The target is a Dabb family protein from Bacteroidota.

Target sequence, possibly a single domain of the protein: MVIFNLPYQEGSVEARTFLEDGTRILTAIPVVRNFQAFKQVSKKNDFQYGFSMVFANQDDYDIYNQHPDHVAFVQERWLKEVTDFLEIDLNRHH

Starting nanobody sequence: EVQLVESGGGVVQPGGSLRLSCVASRIGYRLGEIAWYRQTPGNQRDWLATINTAGLTAYADSVKGRFTVSRDNAKNTVYLQMNSLRPEDTALYYCRDKDSGYWGQGTLVTVSS

The two are predicted to dock like this:
């Protein structure tokens, strides 16, 4: 899971386009499960949005991370548009 | 308690080159996704370039082809190579760790004849 900020006003076409493009591109990657895009609503932090996804294991995460479509999204969109973020990666607790 | 530290700023002539460095103040802190910004007095910080931990890069149109961001993960250091410097490149240069939101203090670059 990642929570992040964009440099656009909330509700702008640019913000909506980023979220829609991220959803479309990343959901299409086969190892990605249960992709969701969110508005972050907790008052305990200053992040605006979130992406959530699930992987079967670490190997599937590594496939995603190196996947050409993920790499292209990172280089063409994420590195240019996201101003700050926090990544939270969780395993089930026994 | 972690600060990023920029270095390598100075005064150069137009057409000159400088290499900036970005390191963490705490030993053991691993630099994440690093972005370079610059700021002139009275203006917002302008994004210049970003490099992630895997070495993927992106550049603002204003510096593409003249500036190169790179990293050496073994040294836990990010660099900004600035070539073909112009007077309009005169600014305070910052690095930021986008994973944590930490900023550096800035290093001054002055391009004047």
């Amino acid at each position: 899971m990642v929570i992040f900020n964009l440099p656009y006003q909330e509700g702008s076409v640019e913000a909506r386009t980023f979220l829609e493009d991220g959803t479309r591109i990343l959901t299409a990657i086969p190892v990605v499960r249960n992709f969701q895009a969110f508005k972050q609503v907790s008052k305990k932090n200053d992040f605006q949005y979130g992406f959530s996804m699930v992987f079967a294991n670490q190997d599937d995460y590594d496939i995603y991370n190196q996947h050409p479509d993920h790499v292209a999204f990172v280089q063409e969109r994420w590195l240019k548009e996201v101003t700050d973020f926090l990544e939270i990666d969780l395993n089930r607790h026994h | 308690e972690v600060q990023l530290v920029e270095s390598g700023g100075g005064v150069v002539q137009p057409g000159g080159s400088l290499r900036l460095s970005c390191v963490a103040s705490r030993i053991g802190y691993r630099l994440g996704e690093i972005a370079w910004y610059r700021q002139t007095p009275g203006n917002q910080r302008d994004w210049l370039a970003t490099i992630n931990t895997a070495g993927l890069t992106a550049y603002a149109d204003s510096v593409k082809g003249r500036f190169t961001v790179s990293r050496d993960n073994a040294k836990n250091t990010v660099y900004l190579q600035m070539n073909s410097l112009r007077p309009e490149d005169t600014a305070l240069y910052y690095c930021r760790d986008k994973d944590s939101g930490y900023w550096g203090q800035g290093t001054l670059v002055t391009v004047s004849s």

Every structure and binding outcome described here is computed, and none is measured.

The first variant is A58L, in the binder's CDR2 (numbering is sequential along each chain, with no antibody scheme). The starting design has no reliable predicted pose, so A58 has no contacts that can be assigned. The mutation is expected to reduce affinity. The variant also lacks a reliable pose, which leaves no structural explanation, and the starting design remains the baseline.

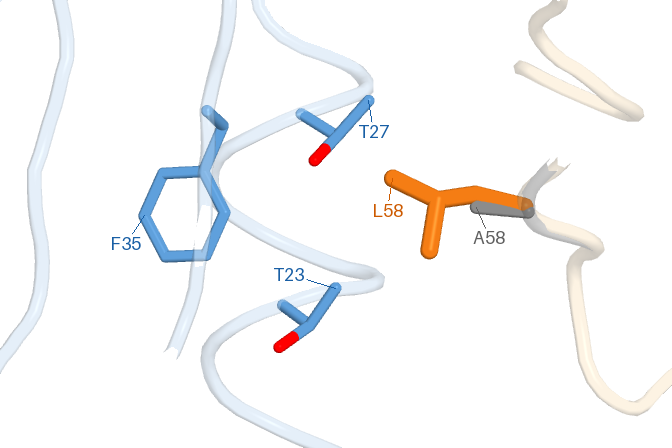
A58L, with the old binder overlaid on the variant's pose, shows the old side chain in gray, the new one in orange and target T23, T27 and F35 in blue. Only one of the repeated predictions is pictured each time, with dashes for its possible hydrogen bonds; some don't hold up in repeat predictions, and the text doesn't count them.

K98R changes a CDR3 lysine whose contacts are likewise unknown. It is predicted to be helpful and becomes the baseline. The complex now has a credible pose, in which R98 hydrogen-bonds to the backbone of target L79 and V82, lies against T83 and F85, and pairs its own backbone with that of F85. The guanidinium group probably suits the backbone carbonyls exposed where the target's helix gives way to a loop.

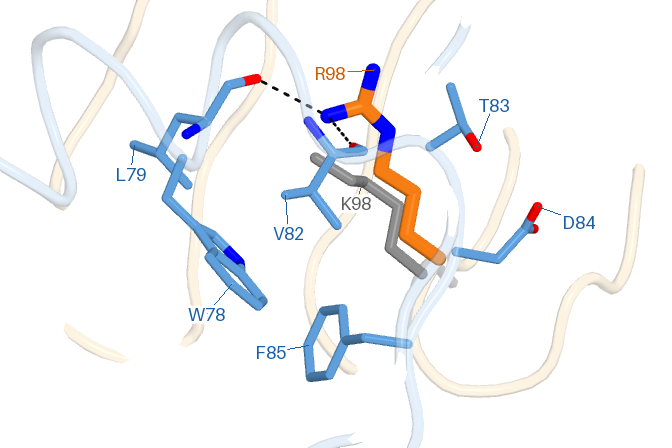
K98R is shown with target W78, L79, V82, T83, D84 and F85.

R98Q puts a shorter, neutral side chain in place of the arginine that reaches the backbone of target L79 and V82. This is expected to reduce affinity sharply. The model no longer places the binder with any certainty. Glutamine can donate hydrogen bonds, but it may lack the reach or charge needed here.

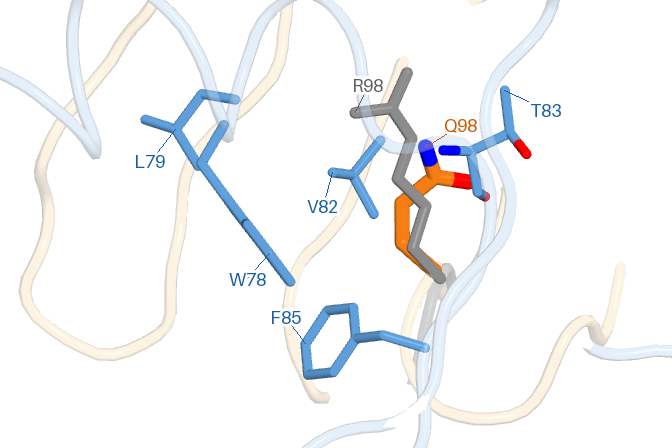
R98Q is overlaid on the baseline's pose, beside target W78, L79, V82, T83 and F85.

In CDR1, E33M replaces a glutamate that rests against target L79 and F85. The prediction is that this is very harmful, and no dependable pose remains. Methionine looks like a natural partner for two hydrophobic residues, so the contacts do not explain the result. The carboxylate may have a role that packing alone does not reveal.

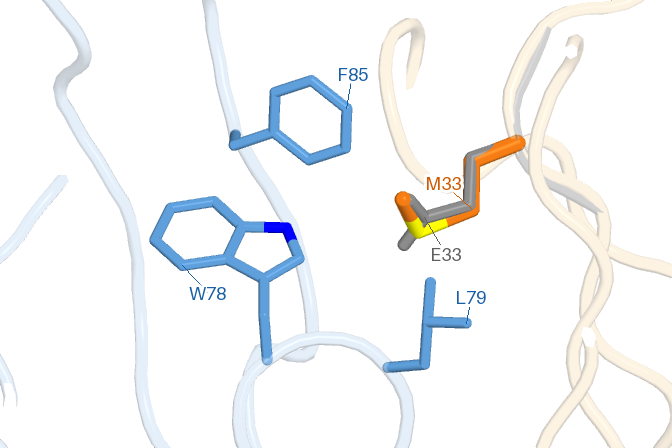
E33M is overlaid on the baseline's pose, near target W78, L79 and F85.

R98Y offers an aromatic ring where the binder's arginine meets target L79, V82, T83 and F85. It is expected to reduce affinity greatly, and the pose becomes uncertain. A rigid, neutral ring presumably cannot follow the arginine's path to the target backbone.

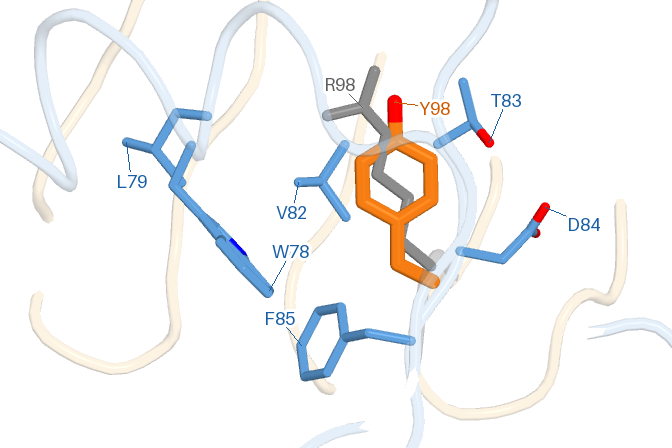
R98Y is superimposed on the baseline's pose, with target W78, L79, V82, T83, D84 and F85.

L56P alters the CDR2 leucine that lies on V71 and V74 of the target helix. The variant is predicted to be very harmful and has no trustworthy pose. Proline shortens the hydrophobic side chain and constrains the backbone, and either effect could be responsible.

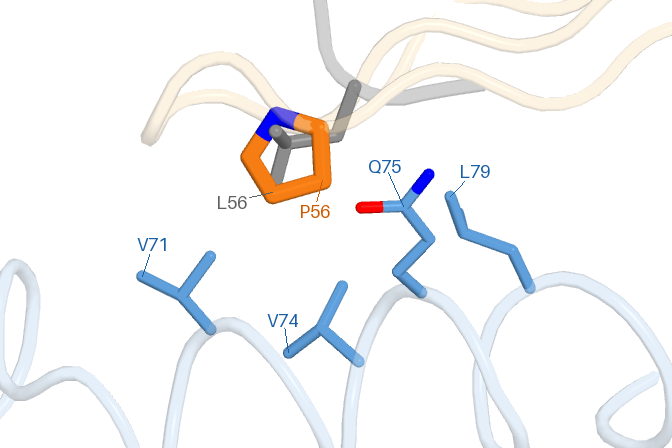
L56P appears with target V71, V74, Q75 and L79.

Back in CDR3, D99L replaces an aspartate that sits against target F85. This mutation is expected to enhance affinity and joins K98R in the baseline. L99 touches the same residue, so the likely gain lies in the quality of the contact: a nonpolar side chain covers a phenyl ring without the cost of partly burying a charge.

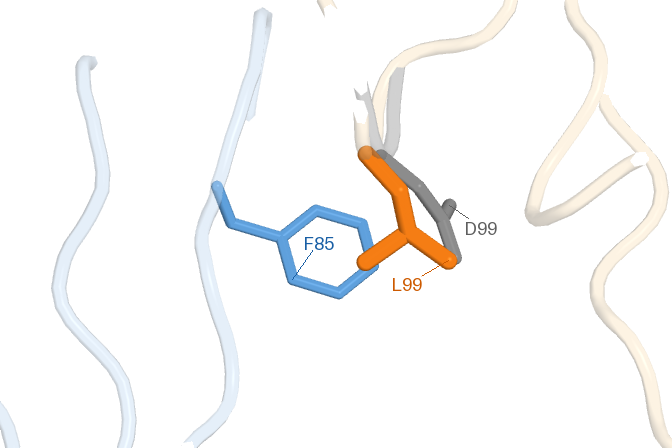
D99L is shown next to target F85.

S100G removes the side chain of a CDR3 serine that makes no consistent contact with the target. The change is predicted to be helpful and is carried forward. G100 forms a main-chain hydrogen bond with target F85. Elsewhere, binder R96 comes against target D84 and the backbone of binder T57 hydrogen-bonds to target Q75, while binder L56 loses its packing on Q75. Glycine's flexibility probably lets the loop line up with the target strand, with a small adjustment across the interface.

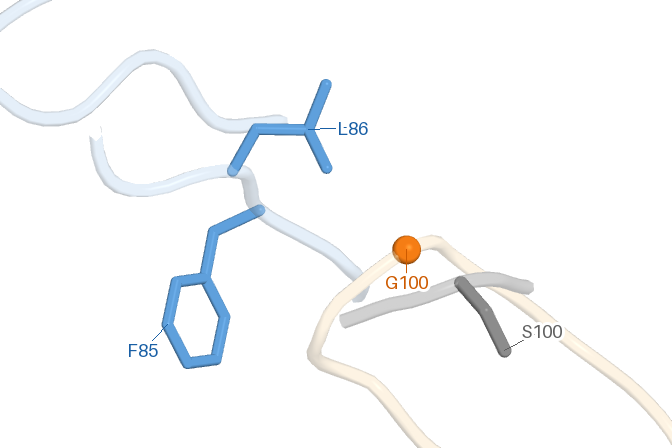
S100G is shown with target F85 and L86.

R98Y is tried again, now with L99 and G100 beside it and the arginine still bonded to the backbone of target L79 and V82. Once more it is expected to reduce affinity severely, with no reliable pose. The improved neighbors apparently cannot compensate for tyrosine at this position.

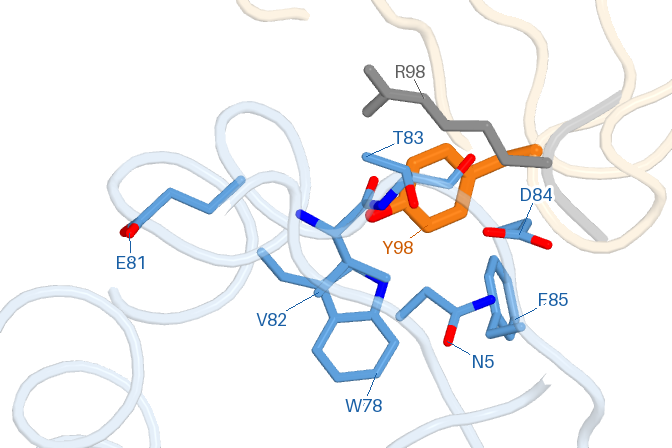
R98Y is overlaid on the baseline's pose, among target N5, W78, E81, V82, T83, D84 and F85.

A54G trims a CDR2 alanine that has no lasting contact with the target. It is predicted to be harmless but brings no clear gain, so the baseline keeps alanine. G54 also stays clear of the target, and added packing of binder R98 on target V82 makes no evident difference. A methyl group outside the interface seems to matter little.

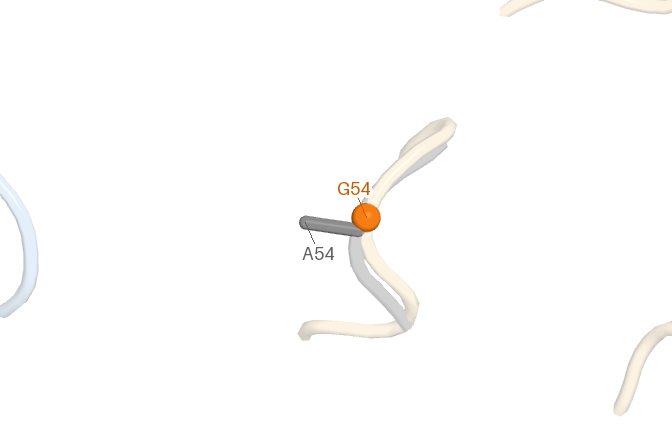
A54G is shown with no target residue close enough to draw.

E33Y places an aromatic side chain where the CDR1 glutamate touches target L79 and F85. A large reduction in affinity is expected. Y33 still contacts both residues, while binder R98 gains packing on target V82 and loses it on F85. The ring may crowd the arginine. Since methionine also fares badly, however, the simpler inference is that this site favors the carboxylate, perhaps because it balances the nearby positive charge of R98.

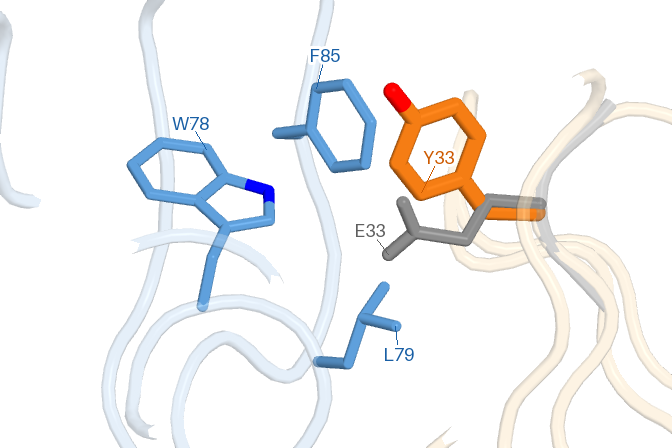
E33Y is shown with target W78, L79 and F85.

G101P changes a CDR3 glycine that only grazes target D84. It is predicted to be strongly harmful. P101 makes no persistent contact with the target, but losing so light a touch hardly accounts for the result. More likely, proline restricts the backbone next to G100, where the loop needs to lie along the target strand.

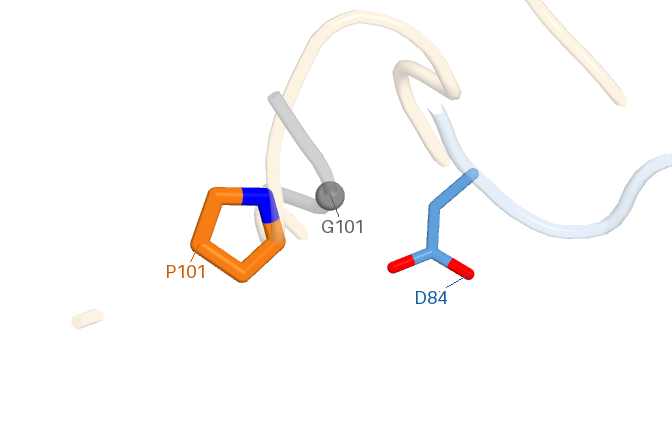
G101P is shown beside target D84.

G32N adds a side chain at a CDR1 position with no regular target contact. The mutation is expected to enhance affinity, and it enters the baseline. N32 itself only brushes target F85, but binder L99 now reaches target L86 as well. The benefit may therefore be indirect, with a less flexible CDR1 helping to position CDR3.

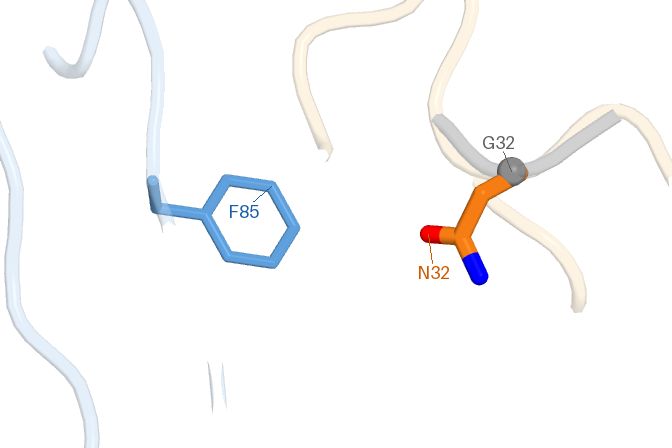
G32N is shown near target F85.

L99I swaps in an isomer of the leucine that now covers target F85 and L86. It is predicted to be very harmful. I99 keeps only the F85 contact, binder R96 comes away from target D84, and binder G100 loses its main-chain hydrogen bond with F85. Isoleucine branches right beside the backbone, which plausibly disturbs the loop's fit against the strand. Hydrophobicity alone is evidently not enough here.

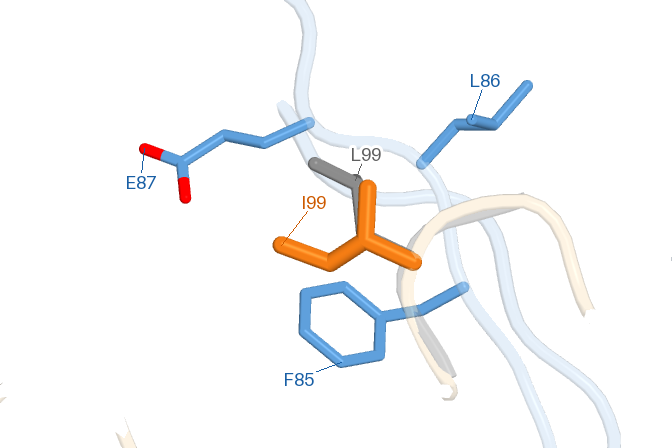
L99I is shown with target F85, L86 and E87.

R98N substitutes a small amide for the arginine that spans target L79, V82, T83 and F85. It is expected to reduce affinity drastically, and the binder can no longer be placed reliably. As with glutamine, a short, neutral hydrogen-bond donor seems unable to do the arginine's job.

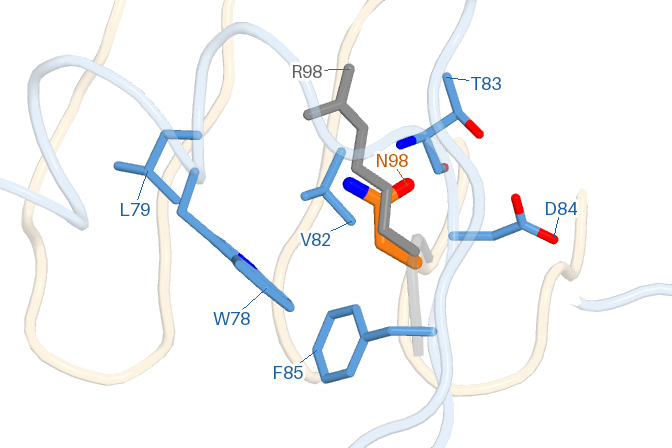
R98N is overlaid on the baseline's pose, with target W78, L79, V82, T83, D84 and F85.

R98K returns the starting lysine to the position that bonds to the backbone of target L79 and V82. In this background the mutation is predicted to be harmless, with no clear advantage, and the baseline keeps arginine. K98 reproduces the arginine's hydrogen bonds and packing and also lies against target V82. The shared requirement thus appears to be a long, flexible, positively charged side chain. Arginine's advantage in the starting design depends on context, and may fade once the surrounding mutations support the pose.

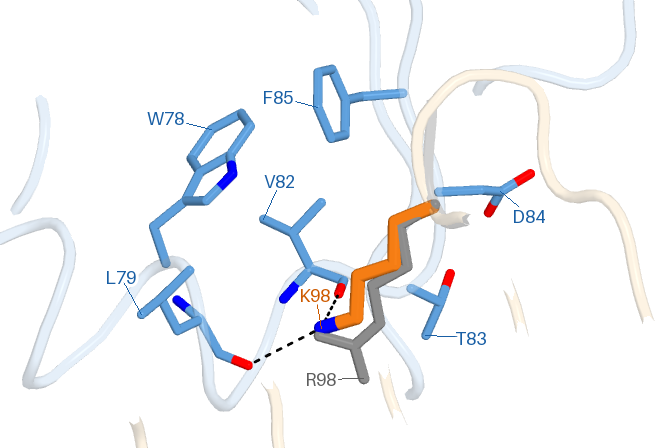
R98K is shown with target W78, L79, V82, T83, D84 and F85.

N32D puts a charge on the CDR1 residue that lightly touches target F85. Predicted affinity is essentially unchanged, and asparagine stays. D32 makes the same glancing contact, which suggests that having a small side chain here matters more than whether it is an amide or an acid.

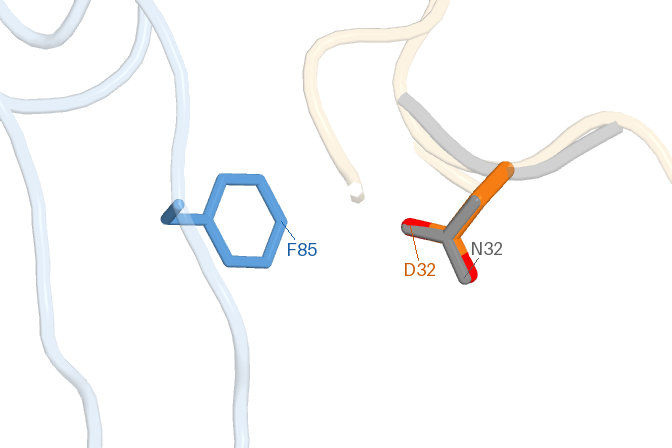
N32D is shown near target F85.

L99K introduces a long, charged side chain where the binder's leucine lies over target F85 and L86. This is expected to reduce affinity. K99 retains the F85 contact but loses L86, and it forms no salt bridge with nearby target E87. Its aliphatic stem probably replaces only part of the leucine's nonpolar surface.

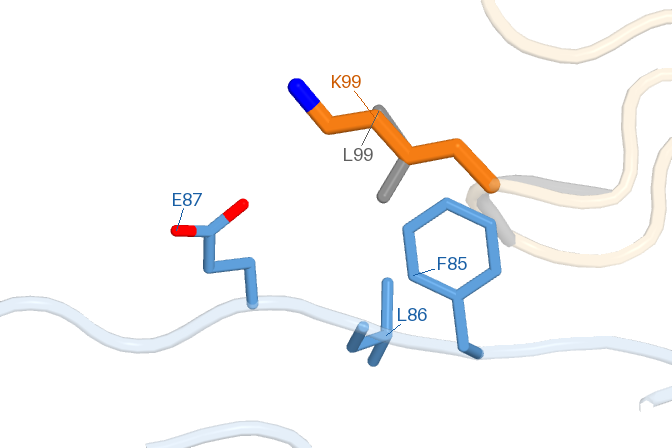
L99K is shown with target F85, L86 and E87.

L99F tests an aromatic ring in place of the same leucine, against target F85 and L86. The change is predicted to be harmless without being an improvement, so leucine is retained. F99 keeps both contacts and extends to target E87. Like leucine, it is nonpolar and unbranched at the beta carbon, which may be why it fits, while its extra reach adds no evident benefit.

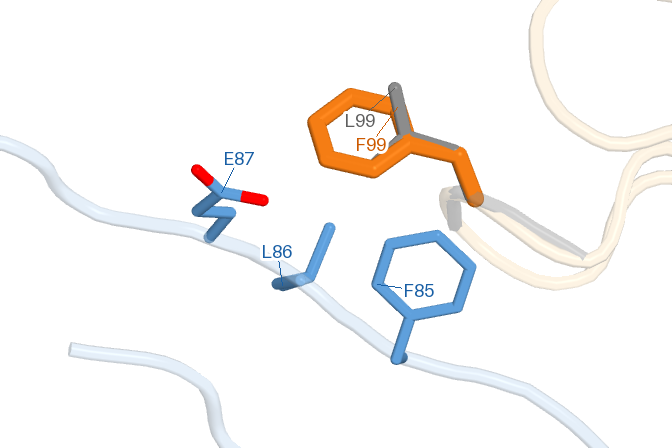
L99F is shown with target F85, L86 and E87.

The best design overall is G32N + K98R + D99L + S100G. It has a confidently modelled interface and is expected to enhance affinity greatly over the starting nanobody.

Final sequence: EVQLVESGGGVVQPGGSLRLSCVASRIGYRLNEIAWYRQTPGNQRDWLATINTAGLTAYADSVKGRFTVSRDNAKNTVYLQMNSLRPEDTALYYCRDRLGGYWGQGTLVTVSS

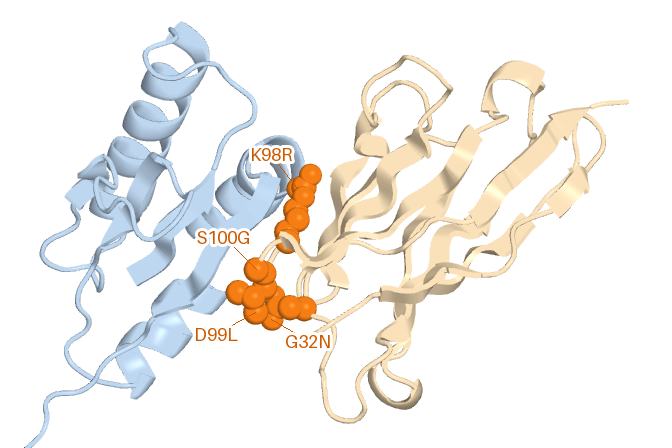
The final complex has the target in pale blue, the binder in pale orange and the side chains that differ from the start as orange spheres.

The predictions favor a binder that engages both the target's helical stretch from V71 to K80 and its strand from T83 to L86, with L79 and F85 at the center. On the helical side, binder L56 covers target V71 and V74, the T57 backbone hydrogen-bonds to Q75, and T50 packs against L79 and bonds to its backbone. Binder A58 contacts target L79 and K80, and framework W47 also rests on K80. On the strand, binder R96 forms a salt bridge with target D84 and a hydrogen bond to the T83 backbone, while the main chain at binder positions 98 and 100 pairs with F85. W47, T50, T57 and R96 are never mutated, so their importance is inferred from the pose alone.

At binder position 98, the predictions favor a long, cationic side chain that reaches the backbone of target L79 and V82: arginine or, in the improved background, lysine. Position 99 does best with leucine or phenylalanine over target F85 and L86. Glycine is preferred at 100 and 101, glutamate at 33, leucine at 56, and asparagine or aspartate at 32, while 54 accepts alanine or glycine. The changes to avoid, as modelled, are neutral amides or tyrosine at 98, isoleucine or a charged residue at 99, methionine or tyrosine at 33, and proline at 56 or 101. Leucine at 58 is also disfavored, although it is tested only in the starting design, where the pose is uncertain.